# Substitutions in a minibinder against MJ0365

The target was the uncharacterized protein MJ0365 from Methanocaldococcus jannaschii.

Target sequence: MAKAIIDIETTGLNPMEHRIVAIGVKLGDRDIILMDESEYYLLVNFWDTVEKEGIEKIIGFNIDFDWQFLKLRSLYHRLKIKHFRKYQGRVDLRQILNGSGGQYRKGTKLVDYCRFLGIDVPEDDANGSEIPELWEKFEEEGDEEAKRKICEHLKRDLERTWELYKILVDCGLIEE

Starting binder sequence: SMTVEQDEDGNYYAIVRKEGRKGIIIFSYNVEKYRERVREEVDPDLSEDEVEELLLEHLIEWAESYAD

Folding the sequences together gives this model.
């Protein structure tokens, strides 16, 4: 049974108005980064990855955001999906650390927990708010440096999430 | 198509591209963890060059399974 750290990059926050532009998949010591101008082919390749790698559980910081995008964008494209059920198929590190709720308070971000726990957070990395602009440069202008920055951001977030996950397992907040 | 590239730190990446598209799939290994796995599961006596050759072989095979 394989579990994967998942992180996505989107053009916005609402899956009914925005699309996924990149997906990162971390399988222990291995990474797969998917990027495509076509959201359709991006998702086809993602679901092919899920099947080929035997992924049964997805893990992320606020994974419900990623899952909602994956689910609704796949529905939009009429794609077959694998249902990652809450708790059994999805592990949300943000929910574990921040607690549950629909409260209007600001949640602590992944990087905040990383700094609190001593996980490396380099300062000159692209942040998530820069991704839509970087994607536009890549898509409209063919800016290969923008593509590289998106890829590096995904790789760093995957590694941070994996390190955080391991700490939570080691201290007993997550049972494997 | 599939190509192999190396970053400034010496890490290898396999990149699968479809002709005429900007879409890519990038495959990579954590080199340090790969060496640990090889030492434990294959042969602890392999030289660094031999480990690198295995990494490249495995990376290429993995990426090719996604290429048509």

All structures and outcomes described here were predicted by computation, and none was checked by experiment.

1. Y29Q, in the binder's third strand, left predicted binding about the same. Tyr29 had rested against target Arg30, whereas the glutamine hydrogen-bonded to target Asp29, including its backbone. Packing was apparently exchanged for polar contacts of similar worth, and the starting design remained the parent sequence.

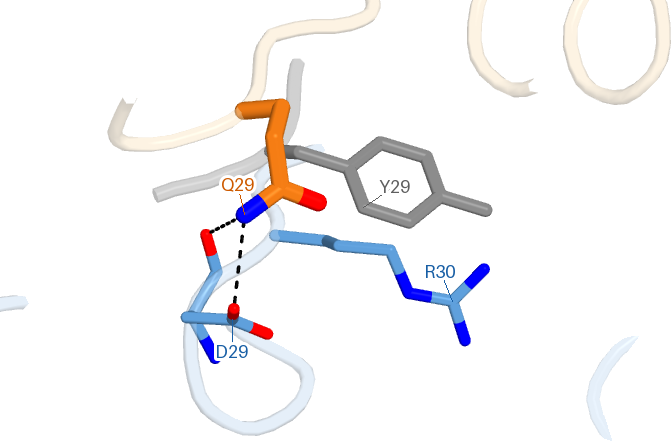
Y29Q beside target Asp29 and Arg30, with the old side chain in gray, the new one in orange and target residues in blue. Dashes in these pictures mark polar contacts in a single prediction; the text goes by what most predictions agree on, which may be fewer bonds.

2. K22N, in the loop before that strand, made no appreciable difference to the modelled interface and was not kept. Asn22 preserved the lysine's contact with target Glu37, added a hydrogen bond to it and reached target Phe138. Binder Arg21 meanwhile lost its hold on target Asp36 and Tyr41, which may have cancelled the gain.

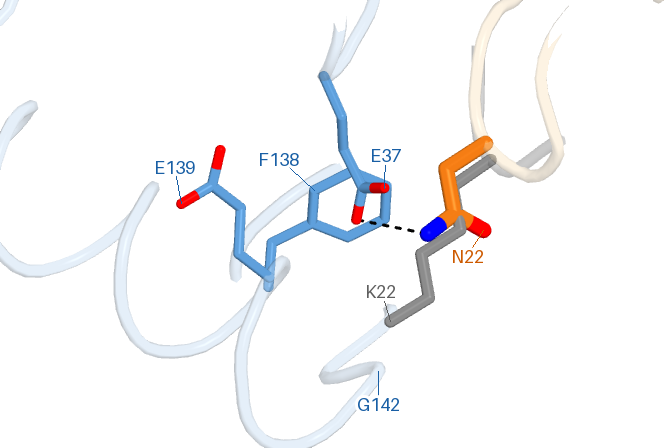
K22N with target Glu37, Phe138, Glu139 and Gly142.

3. I24Q, in the third strand, was predicted to be neutral and was set aside. The backbone hydrogen bond to target Met35 survived, while the isoleucine's packing against target Met35 and Lys147 gave way to a hydrogen bond with Lys147. The position seemed to tolerate a polar side chain, perhaps because a polar partner lay within reach.

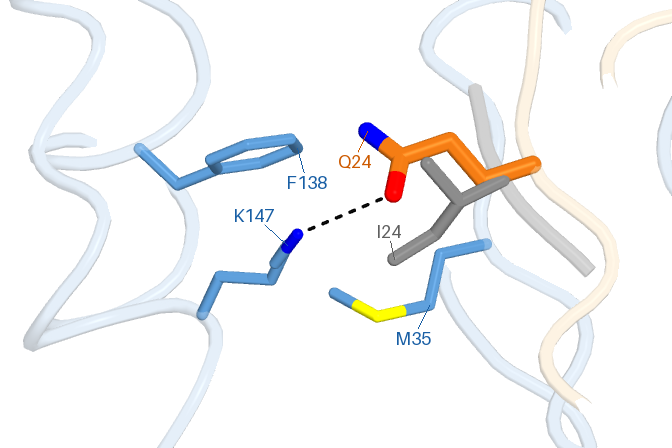
I24Q with target Met35, Phe138 and Lys147.

4. S28D, farther along the strand, gave a variant expected to bind about as well as the parent sequence. Asp28 kept the backbone pairing with target Asp31 and formed a salt bridge to target Lys155. The cost of stripping water from charged groups may have offset their attraction. Serine stayed.

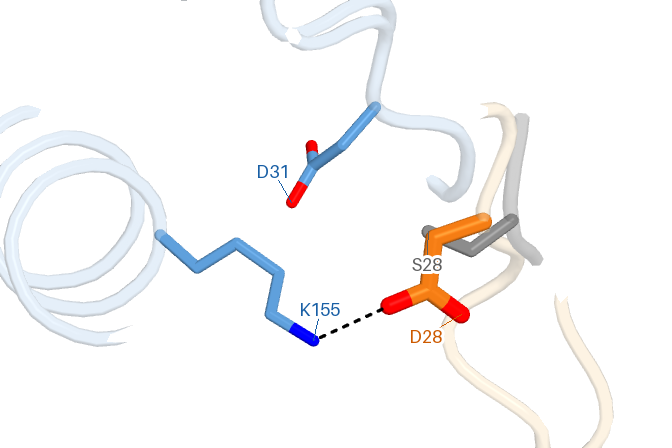
S28D with target Asp31 and Lys155.

5. I24V was predicted to stabilize the complex and became part of the parent sequence. Valine, also β-branched and well suited to a strand, retained the backbone bond and packing with target Met35 but no longer touched target Lys147. Elsewhere, binder Lys22 and Gly23 gained backbone hydrogen bonds to target Glu37, and binder Ser28 bonded to target Lys155, although binder Ile26 lost its packing with target Ile33. The smaller side chain may have let the strand and loop settle more favorably.

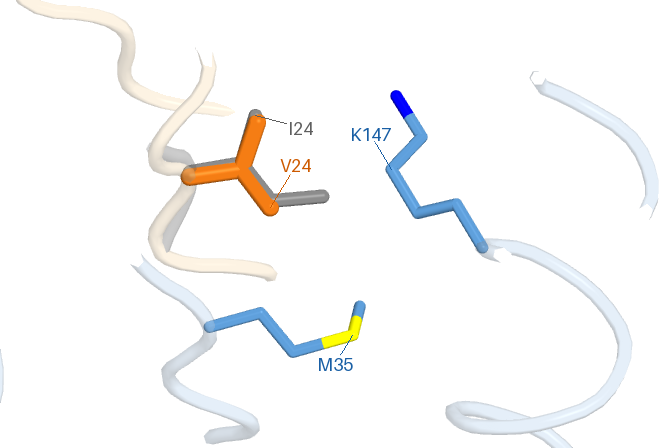
I24V with target Met35 and Lys147.

6. With Y66E, in the binder's second helix, the modelled interface deteriorated sharply, and the variant was dropped. Tyr66 had lain against target Thr49 and Lys52 and hydrogen-bonded to target Glu53. Glutamate kept only the Lys52 packing and put a negative charge near Glu53. Both the missing ring and charge repulsion were plausible causes.

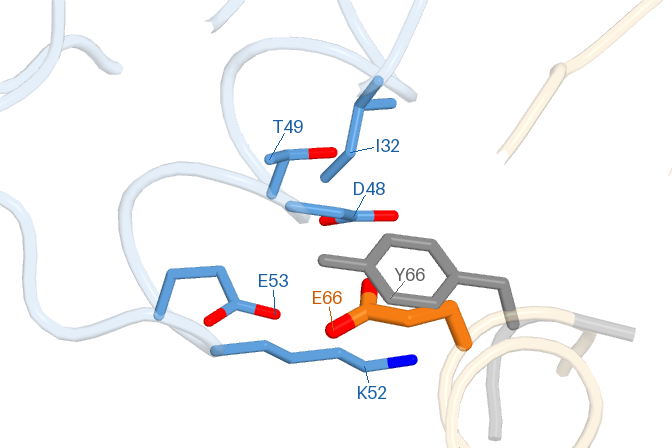
Y66E with target Ile32, Asp48, Thr49, Lys52 and Glu53.

7. V31A, in the first helix, had little effect on predicted stability and was not carried forward. Neither valine nor alanine made lasting contact with the target, and the contacts gained and lost elsewhere apparently balanced out.

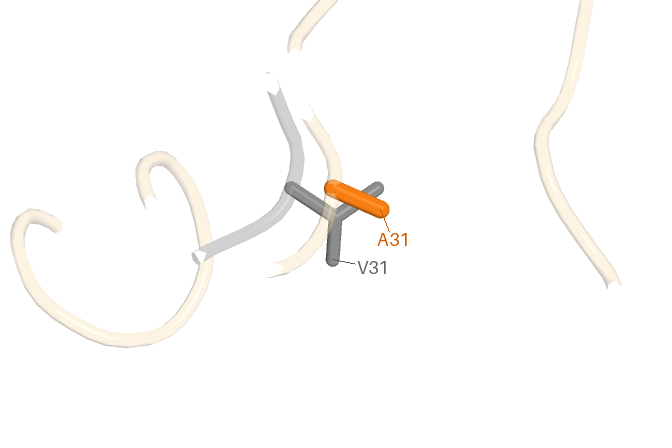
V31A, with no target residue near enough to be drawn.

8. Y66Q was predicted to destabilize the complex severely, so tyrosine stayed. Gln66 only grazed target Asp48, Thr49, Lys52 and Glu53, reproducing neither the tyrosine's packing nor its hydrogen bond. Because an uncharged replacement also fared so poorly, loss of the tyrosine seemed a better explanation for both variants at this position than repulsion alone.

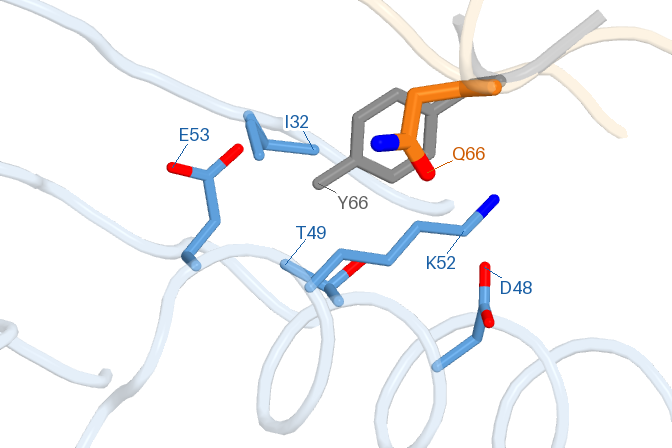
Y66Q with target Ile32, Asp48, Thr49, Lys52 and Glu53.

9. K33E, in the first helix, was expected to make a stronger binder and joined I24V in the parent sequence. Lys33 had sat close to target Lys166, positive against positive. Glutamate formed a salt bridge with that lysine, hydrogen-bonded to target Trp162 and still leaned on target Asp29. Turning repulsion into attraction probably outweighed its new proximity to the target's acidic Glu159 and Glu163.

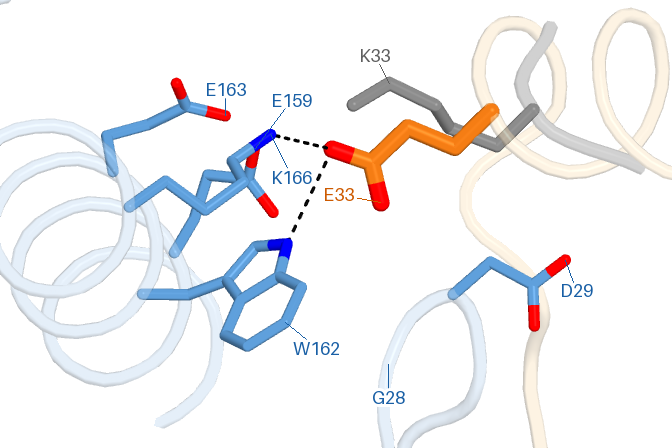
K33E with target Asp29, Glu159, Trp162, Glu163 and Lys166.

10. V16T, in the second strand, left predicted binding essentially unchanged and was not adopted. Threonine resembles valine in shape, and neither engaged the target steadily. A new contact between binder Lys22 and target Glu141 brought no evident benefit.

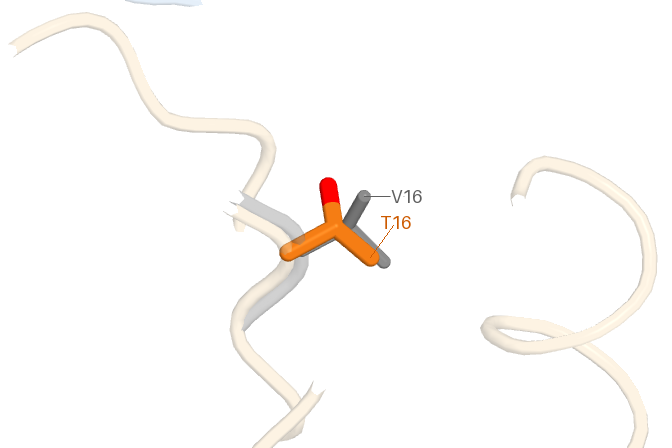
V16T, with no target residue close enough to appear.

11. R37N, in the first helix, neither improved nor worsened the modelled interface to any real degree. The arginine's salt bridge with target Asp29 became a hydrogen bond, and binder Glu33 gained a salt bridge to target Lys26. A neutral donor thus seemed adequate opposite that aspartate, but the parent sequence kept Arg37.

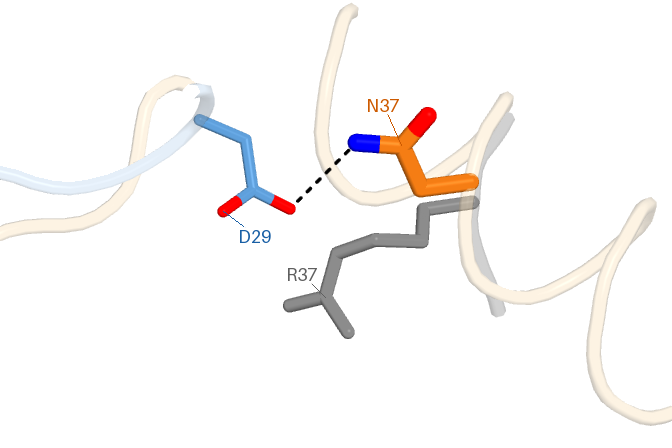
R37N with target Asp29.

12. S28Y was predicted to bind much like the parent sequence and was not retained. Backbone pairing with target Asp31 persisted, and the ring spread across target Asp31, Ile33, Cys151 and Lys155. However, the serine's hydrogen bond to Lys155 disappeared, as did binder Ile26's contact with target Cys151 and binder Glu33's bond to target Trp162. These losses may have offset the extra packing.

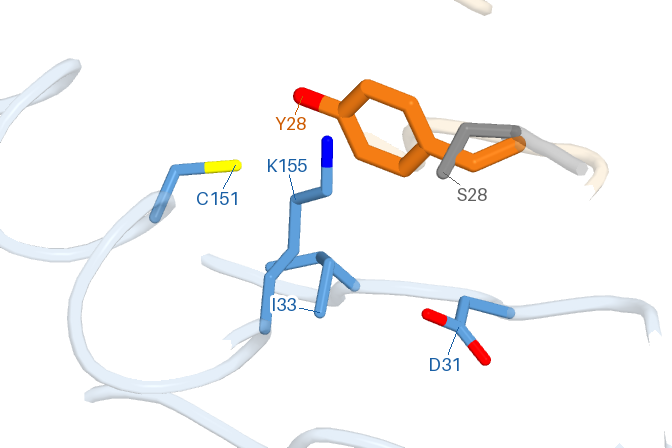
S28Y with target Asp31, Ile33, Cys151 and Lys155.

13. I26V, in the third strand, produced no clear change in predicted stability, and isoleucine stayed. Valine made the same backbone bond to target Ile33 and still touched target Cys151, suggesting that the isoleucine's extra carbon contributed little.

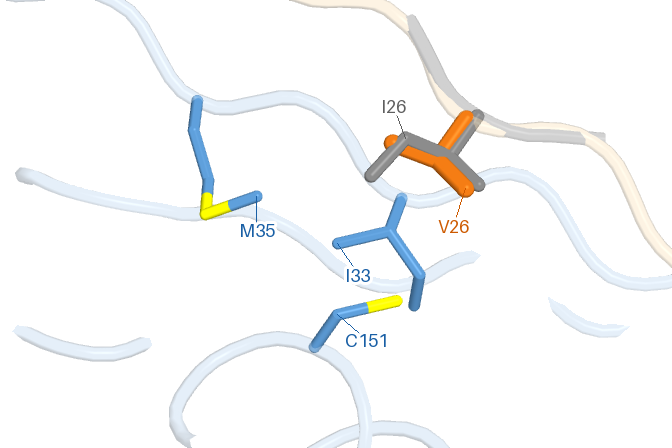
I26V with target Ile33, Met35 and Cys151.

14. R21Q, in the loop before the third strand, improved the modelled interface slightly and entered the parent sequence. Gln21 gave up the arginine's salt bridge to target Asp36, stayed against target Tyr41 and hydrogen-bonded to target Asn45. Binder Lys18 gained a hydrogen bond to the same asparagine and a salt bridge to target Asp48, while the loop's backbone bonding moved from target Glu37 to Asp36. The small benefit may have come from this wider rearrangement.

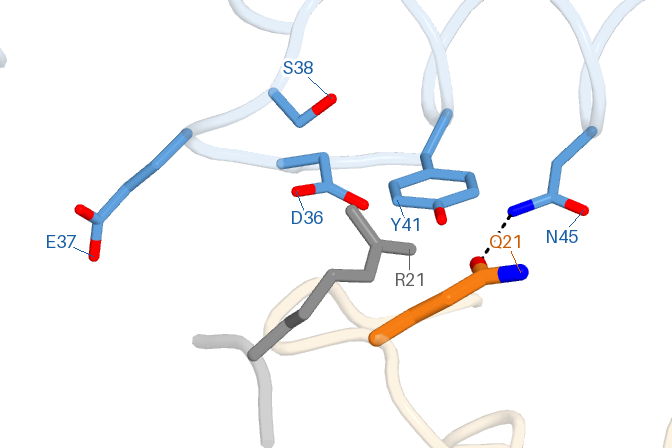
R21Q with target Asp36, Glu37, Ser38, Tyr41 and Asn45.

15. N30D, in the loop after the third strand, was expected to leave binding about where it was and was not kept. Asp30 maintained the backbone bond to target Asp29 and nestled against that residue, but lost the asparagine's hydrogen bond to target Glu159, which a charged carboxylate cannot donate. The exchange appeared roughly even.

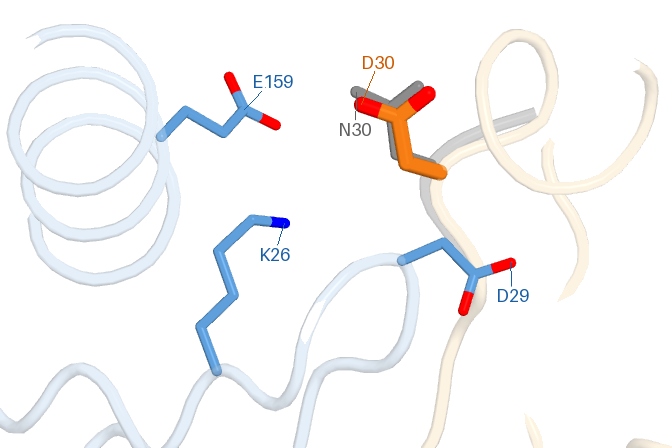
N30D with target Lys26, Asp29 and Glu159.

The best design overall carried R21Q+I24V+K33E. It was expected to be a far stronger binder than the starting design, and its interface was modelled with confidence.

Final binder sequence: SMTVEQDEDGNYYAIVRKEGQKGVIIFSYNVEEYRERVREEVDPDLSEDEVEELLLEHLIEWAESYAD

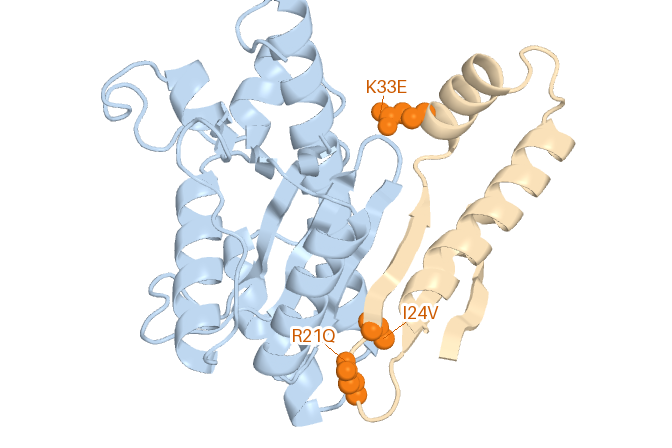
The final complex, with the target in pale blue, the binder in pale orange and the side chains changed by R21Q+I24V+K33E as orange spheres.

The predictions favored a binder that paired its third strand with the target's strand, joining the backbones of binder Val24, Ile26, Ser28 and the following Asn30 to target Met35, Ile33, Asp31 and Asp29, respectively. Side chains at these binder positions were fairly forgiving, with valine the best of those tried at 24. Binder Ile25, Phe27 and Trp62 supplied hydrophobic packing around target Leu34 and Ile32, though they were never varied.

Beyond the strand, the clearest preference was for tyrosine at binder position 66, with its ring against target Thr49 and Lys52 and a hydrogen bond to target Glu53. The models also favored an acidic side chain at binder position 33, facing target Lys166, and more modestly glutamine at 21, beside target Tyr41 and Asn45. They argued against replacing Tyr66 with a flexible polar residue or setting a positive charge beside target Lys166. An added salt bridge or a larger ring, as tried at binder position 28, was not in itself enough to improve predicted binding.